# Reading a binder interface on the CPZ-55 prophage protein

The surface to be covered is a helical face of the CPZ-55 prophage protein from Enterobacteriaceae. It offers the hydrophobic side chains I13, L16, I20, I24, I64 and M67, the aromatic rings of W53 and Y56, and the positive charges of K12, R19, K63 and K68.

Target sequence: MFGNYISTSPEKIIMLALRIMQGIAKTLAEHVLDLKHSPLSKQAMKRQTLRLWAEYSLGTINKIIDMKSGPSNQSAEEMEFIRRLILIRRDIHSQLHSVGIDINDGTGD

A 74-residue minibinder lays two helices against this face.

Starting binder sequence: MSEEYEEMIDDMYELAEILVEMLEEDEDDEDAKELLEVVLEIAYFFAEALREEDEEEAVEKLEDFIEEFEEVLE

In silico complex, binder last:
């Protein structure tokens, strides 16, 4: 009998979600670098744009963490996913801090 | 359209398609619904941000993505 069974892998879902969030973080880092090299006349608008992008990115990450940080039935795979999201969140805060932007996203919950 | 935006949009399509398949197997899969909602929110925000940067092709693809998958969550 064939081993024809195909099932959706939780690992694939997690990989795709992480790649998307990592792409968002990479785009944010590129905007931080662009701000650092921008003339003063453009920095105010670029800083405001960067703040809006950061607030939405962090809000999205925190929503995912809140959804998956519930009851004690988390798999090891889900716990690693949350750990990696927390690292991405920390990197975003670090990048923003490098240009004087601090987002109060309630990480002290 | 930049290569990094294209790759991100492709990943969003792939993830959304997997989630729809899971919902076709179990329409009460709340985790799949919640994650699809998150991906749609990312697409909406991304389109709004890129509209201000004059990235019309990426915005159009993101709007197409939202239109296609928003109906799944009705």
């Amino acid at each position: 009998m064939f081993g024809n069974y195909i099932s959706t892998s939780p690992e694939k879902i997690i990989m795709l979600a992480l790649r998307i969030m990592q792409g968002i973080a990479k785009t944010l880092a590129e905007h931080v670098l662009d701000l650092k090299h921008s003339p003063l006349s453009k920095q105010a608008m670029k800083r405001q744009t960067l703040r809006l992008w950061a607030e939405y990115s962090l809000g999205t990450i925190n929503k995912i963490i809140d959804m998956k940080s519930g009851p004690s039935n988390q798999s090891a795979e889900e716990m690693e996913f949350i750990r990696r999201l927390i690292l991405i969140r920390r990197d975003i805060h670090s990048q923003l801090h490098s240009v004087g932007i601090d987002i109060n996203d309630g990480t002290g919950d | 359209m930049s290569e990094e935006y294209e790759e991100m949009i492709d990943d969003m399509y792939e993830l959304a398609e997997i989630l729809v398949e899971m919902l076709e197997e179990d329409e009460d899969d709340e985790d799949a619904k919640e994650l699809l909602e998150v991906v749609l929110e990312i697409a909406y925000f991304f389109a709004e941000a890129l509209r201000e940067e004059d990235e019309e092709e990426a915005v159009e693809k993101l709007e197409d993505f939202i239109e296609e998958f928003e109906e799944v969550l009705e």

All structures and binding outcomes here are computed, not measured. Each step edits the binder, beginning from the running best, and is compared with it.

## 1. Position 38

Is V to I at position 38 something we would regret ordering?

Prediction: Not really; binding is about unchanged. In the binder's second helix, valine rests against target K63 and I64. Isoleucine, one carbon larger, touches I64 and M67 instead, apparently an even trade. The starting design remains the running best.

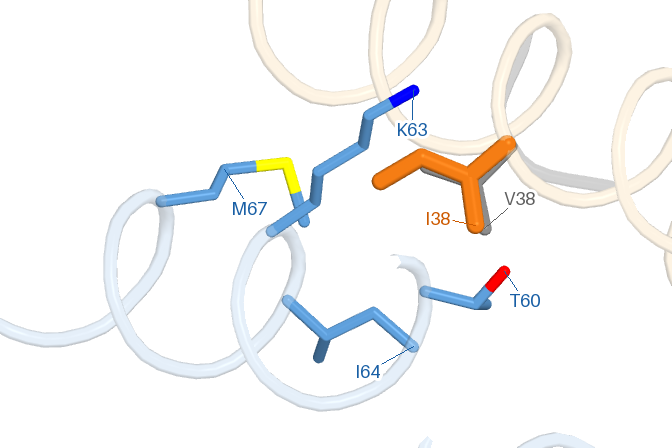
V to I at position 38 beside target T60, K63, I64 and M67, with the old side chain gray, the new one orange and target residues blue. The close-ups each come from a single predicted structure, whose polar contacts are dashed; only those that persist from model to model count as bonds in the text.

## 2. Positions 41 and 46

Consider E to R at position 41 with F to L at position 46. Do they raise, lower or preserve binding?

Prediction: They roughly preserve it. In the second helix, a salt bridge to target K63 gives way to neighboring positive charges, and leucine only grazes target I24, T27 and W53, where phenylalanine leaned on W53. New contacts from binder Y5 to target E30 and binder V38 to target T60 may compensate. Neither edit is kept.

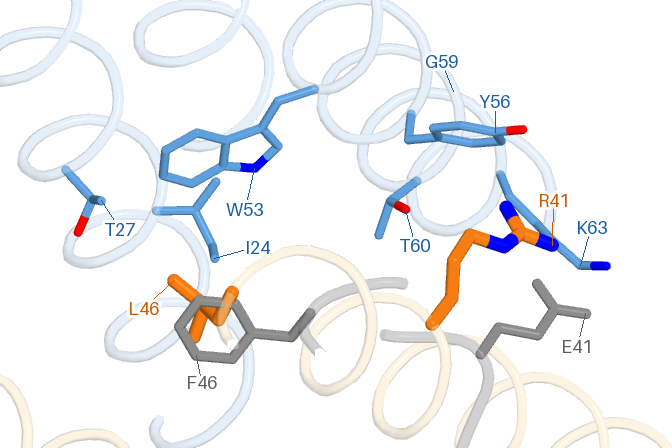
E to R at position 41 and F to L at position 46, with target I24, T27, W53, Y56 and K63.

## 3. Position 15

Does L to I at position 15 make the binder hold the target better?

Prediction: No, it binds far worse. This first-helix leucine nestles against target I13, L16 and A17; with isoleucine, no reliable bound arrangement emerges. Both are hydrophobic and equal in size, so shape is the likely issue: isoleucine branches next to the backbone and suits a helix less well. Leucine stays.

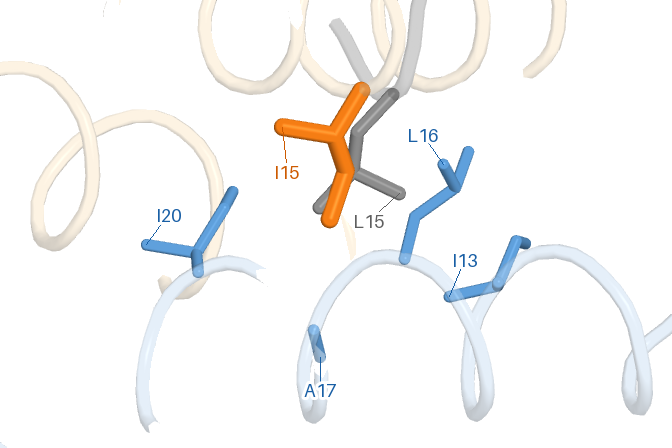
L to I at position 15, with target I13, L16, A17 and I20.

## 4. Positions 8 and 31

Will the target be bound less tightly after M to F at position 8 and D to E at position 31?

Prediction: No, more tightly. Methionine touched target G23 and I24, whereas phenylalanine lies against I20 and I24, a natural hydrophobic pairing. The longer acid at 31 turns a glancing contact with target K68 into packing and a salt bridge. Binder F46 also gains target I24. Either edit could be responsible, and both enter the running best.

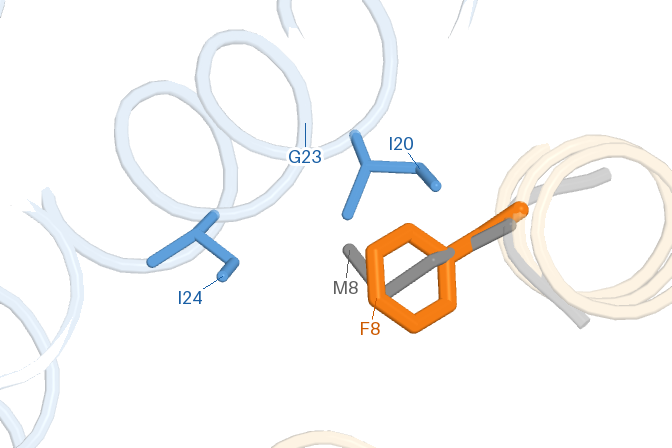
M to F at position 8, with target I20, G23 and I24.

## 5. Positions 15 and 31

Would we regret L to R at position 15 together with E to K at position 31?

Prediction: Probably; binding gets much worse, and the binder has no dependable placement. Arginine brings charge where leucine met target I13, L16 and I20, while lysine replaces the acid paired with target K68. Either could be disruptive, and both are dropped.

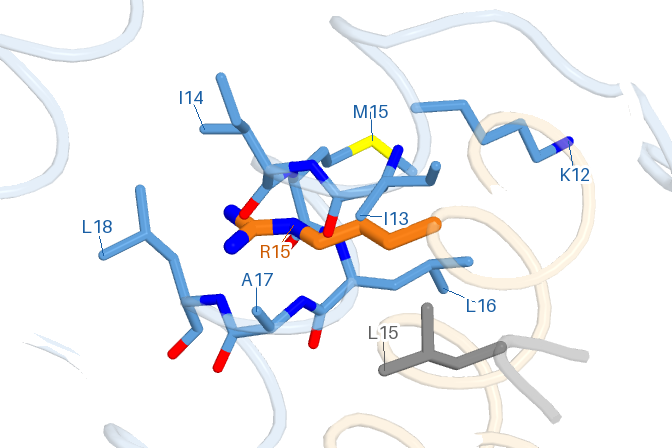
L to R at position 15, laid onto the earlier design's pose, with target residues K12 through L18.

## 6. Position 15

Consider L to N at position 15. Does it raise, lower or preserve binding?

Prediction: It lowers it sharply, leaving the complex uncertain. Asparagine is shorter and polar, presumably a poor substitute against the hydrocarbon side chains of target I13, L16 and I20. Leucine is retained.

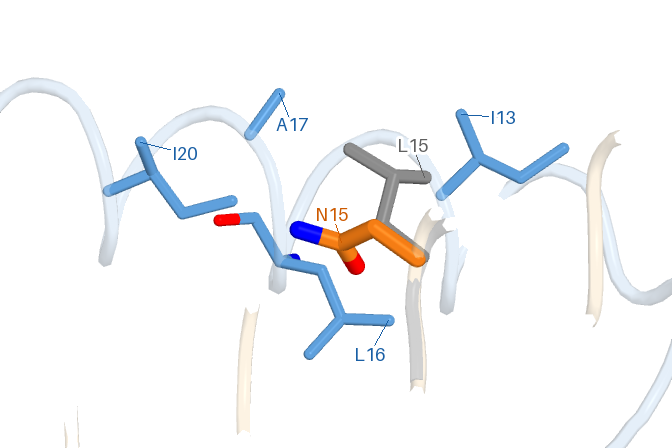
L to N at position 15, laid onto the earlier design's pose, with target I13, L16, A17 and I20.

## 7. Positions 38 and 46

Do V to I at position 38 and F to Y at position 46 improve binding?

Prediction: Yes, binding goes up. Isoleucine keeps valine's contacts with target K63 and I64. Tyrosine keeps the ring against target I24 and W53, adds T27, and hydrogen bonds to T27 and the backbone of G23. Binder E31 also gains target M67. Since isoleucine alone changed little in step 1, tyrosine is the likelier contributor, though the background differs. Both join the running best.

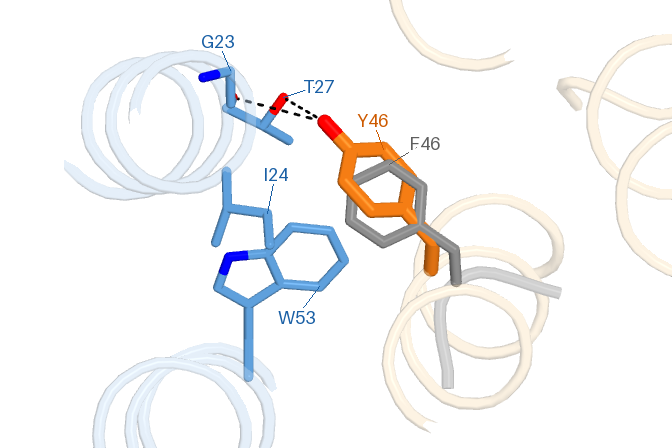
F to Y at position 46, with target G23, I24, T27 and W53.

## 8. Position 46

Will the target be held less tightly after Y to I at position 46?

Prediction: Yes, far less tightly. Isoleucine touches only target W53, giving up the packing against I24 and T27 and both hydrogen bonds. Phenylalanine and leucine also lack the hydroxyl, and leucine was tolerated in step 2, so isoleucine's branching may add to the cost. Tyrosine stays.

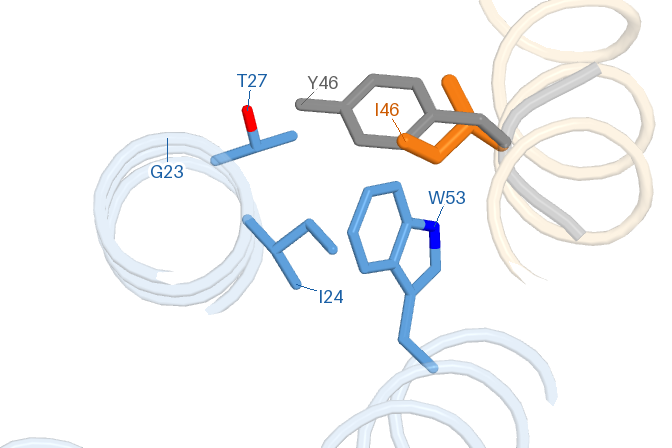
Y to I at position 46, with target G23, I24, T27 and W53.

## 9. Position 41

Is E to D at position 41 an order we would regret?

Prediction: No, it improves binding. The shorter acid keeps the salt bridge to target K63, and the position gains a backbone hydrogen bond to target Y56. Elsewhere, binder E7 pairs with target R19, binder F8 reaches target G23, and binder E53 hydrogen bonds to target W53. The shorter side chain may let the helices settle more snugly. This becomes the running best.

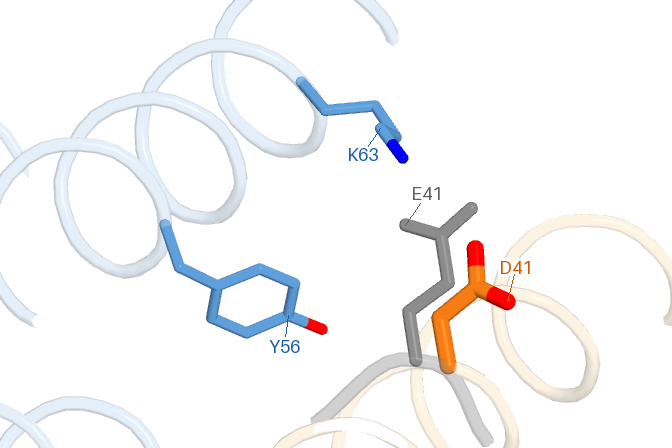
E to D at position 41, with target Y56 and K63.

## 10. Positions 50 and 53

Take L to F at position 50 with E to V at position 53. Does binding rise, fall or hold?

Prediction: It falls steeply. Further along the second helix, phenylalanine meets target W53 as leucine did, but valine cannot replace glutamate's hydrogen bonds to target H31 and W53. Contacts with target R19, G23 and L52 also disappear elsewhere. The lost polar anchor is a plausible cause, though the bulkier ring could contribute. Neither edit is kept.

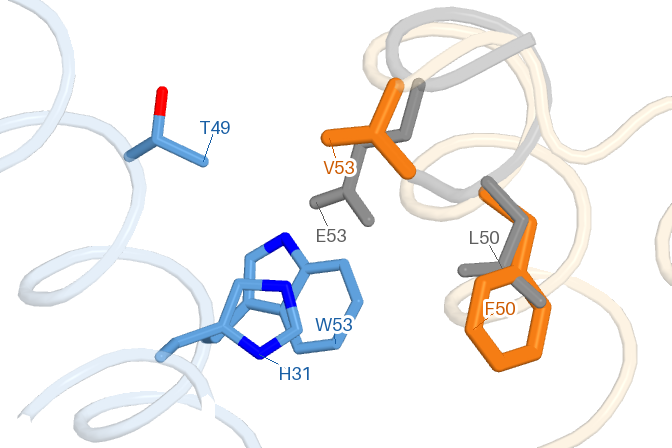
L to F at position 50 and E to V at position 53, with target H31, T49 and W53.

## 11. Positions 14 and 15

Do E to A at position 14 and L to V at position 15 tighten binding?

Prediction: No, binding is far weaker, with no convincing docked structure. Alanine removes the acid that paired with target K12 and touched L16. Valine shortens the side chain facing target I13, L16 and I20, and branches as isoleucine does. That echoes step 3, but this pair cannot settle the cause. Both are discarded.

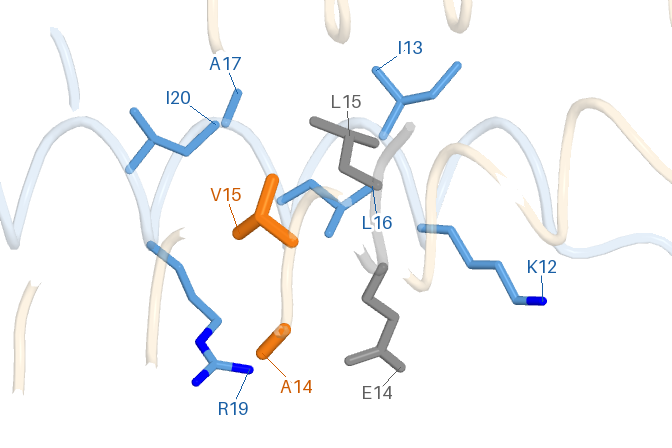
E to A at position 14 and L to V at position 15, with target K12, I13, L16, A17, R19 and I20.

## 12. Positions 12 and 34

Will the grip loosen after M to V at position 12 and E to M at position 34?

Prediction: Yes, greatly. Position 12 still touches target I20, and position 34 still touches target M67, so the direct contacts do not explain it. Elsewhere, binder E7, F8 and Y46 lose target R19, G23 and I24 respectively, while binder E4 gains target K26 and binder I42 gains target I20. The helices may have shifted. The running best stands.

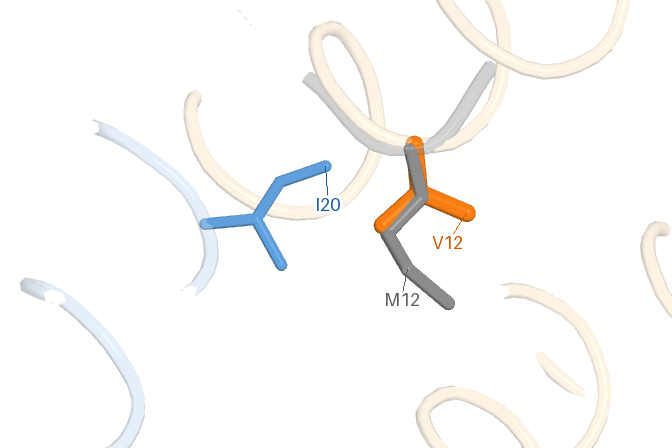
M to V at position 12, with target I20.

## 13. Position 14

Would we regret ordering E to Y at position 14?

Prediction: Not really; binding is about the same. Tyrosine keeps the contact with target L16 but loses the packing and salt bridge with K12. That charge pair therefore seems dispensable, which points toward valine as the trouble in step 11. Glutamate remains.

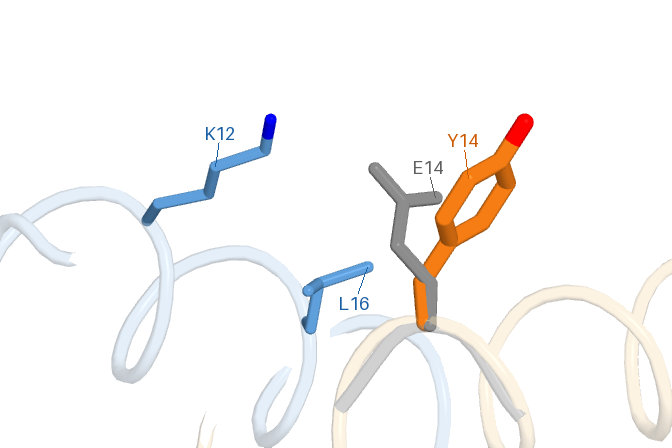
E to Y at position 14, with target K12 and L16.

## 14. Positions 31 and 45

Consider E to L at position 31 with F to L at position 45. Do they raise, lower or preserve binding?

Prediction: They lower it greatly, and the binder's placement becomes unreliable. One edit removes the acid that touched target M67 and paired with K68. The other removes a ring lying against target L52, W53 and Y56, where leucine offers less flat surface. Either loss could matter, and neither edit is carried forward.

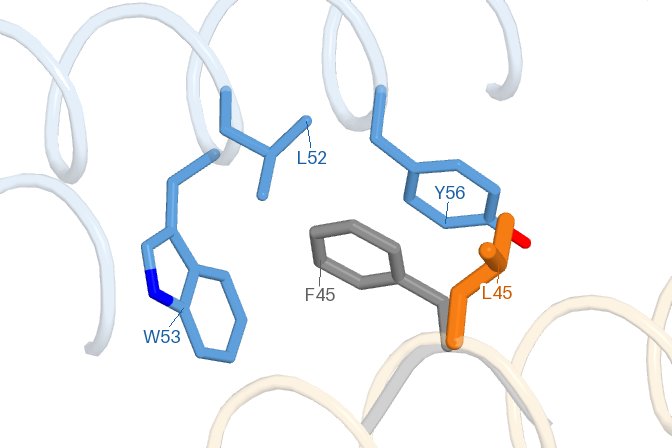
F to L at position 45, laid onto the earlier design's pose, with target L52, W53 and Y56.

## 15. Positions 11 and 34

Do D to E at position 11 and E to A at position 34 make a better binder?

Prediction: No, binding stays about the same. Glutamate still touches target R19 but loses aspartate's salt bridge to it and the packing against L16 and I20. Alanine only brushes target M67, and binder F45 loses target L52. These contacts appear to have some slack. The running best is unchanged.

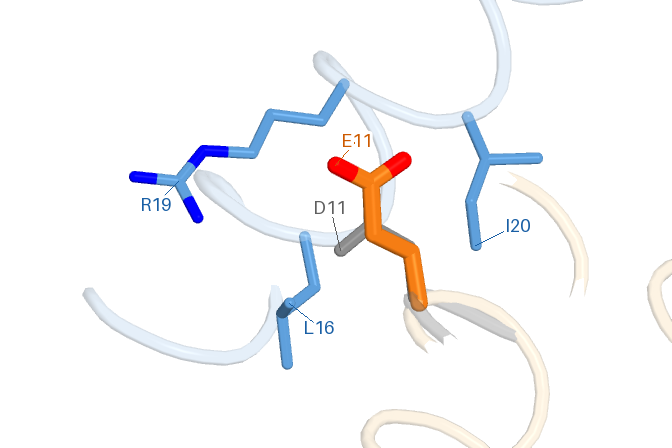
D to E at position 11, with target L16, R19 and I20.

## 16. Positions 8 and 11

Will the target be bound less tightly after F to V at position 8 and D to W at position 11?

Prediction: Yes, less tightly. Valine touches only target G23, losing I20 and I24. Tryptophan covers target L16, R19 and I20 but forms no salt bridge. Binder E7, E31 and D41 each lose a contact, while binder I42 gains one. Step 15 tolerated losing position 11's bridge, so the missing phenylalanine or the added bulk is more suspect. Both edits are dropped.

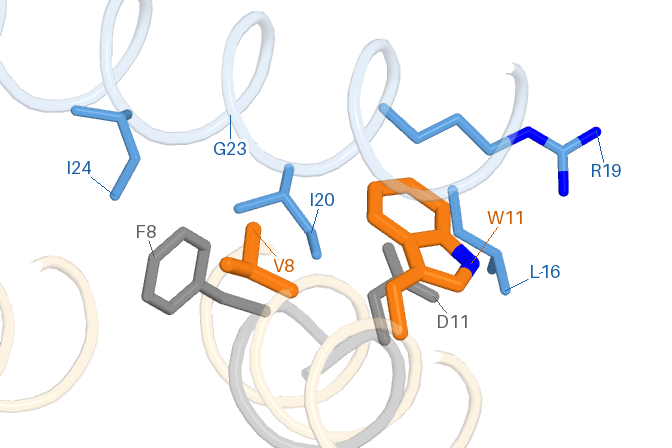
F to V at position 8 and D to W at position 11, with target L16, R19, I20, G23 and I24.

## 17. Positions 35 and 41

Are L to M at position 35 and D to S at position 41 edits we would regret?

Prediction: Not really; binding hardly changes. Methionine meets target M67 as leucine did. Serine gives up the salt bridge to target K63 but keeps the backbone hydrogen bond to Y56 and adds another bond to that residue, perhaps in compensation. Binder E7 loses its bridge to target R19. Neither edit is kept.

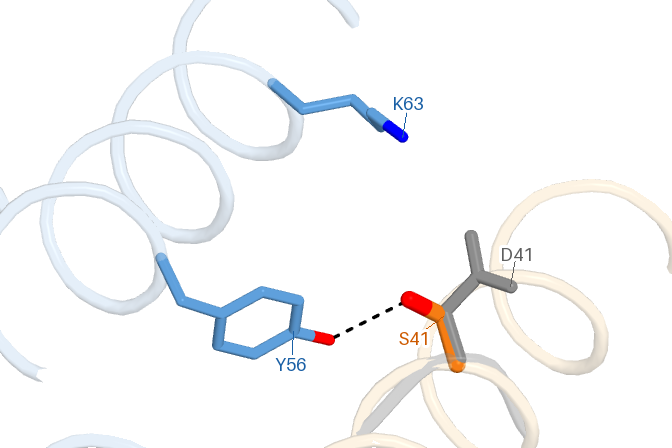
D to S at position 41, with target Y56 and K63.

## What the target wants

The best design is the one from step 9, carrying F8, E31, I38, D41 and Y46. It is predicted to bind far better than the start, with a confidently modelled interface.

Final binder sequence: MSEEYEEFIDDMYELAEILVEMLEEDEDDEEAKELLEIVLDIAYFYAEALREEDEEEAVEKLEDFIEEFEEVLE

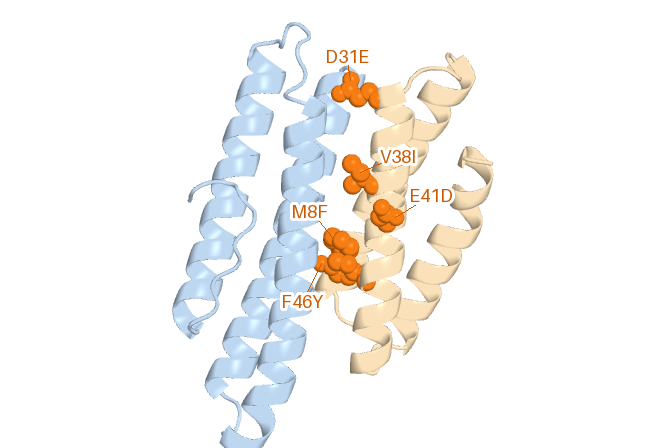
The final complex, with the target pale blue, the binder pale orange and side chains that differ from the start as orange spheres.

On the binder's first helix, the predictions favor leucine at 15 against target I13, L16 and I20; every variant replacing it fares far worse. With less certainty, they favor phenylalanine at 8 over target I20 and I24.

On the second helix, they favor tyrosine at 46, packing against target I24 and W53 and hydrogen bonding to T27, and a short polar residue at 41 near target Y56. Evidence from paired edits also supports glutamate at 31 for target K68, an aromatic ring at 45 for target W53 and Y56, and glutamate at 53 for target H31 and W53.

The predictions disfavor polar, charged or beta-branched residues at 15, isoleucine at 46, and the combination of valine at 12 with methionine at 34. The salt bridges from positions 11, 14 and 41 each look negotiable, so the modelled interface seems to depend most on well-shaped hydrophobic packing supported by a few polar contacts.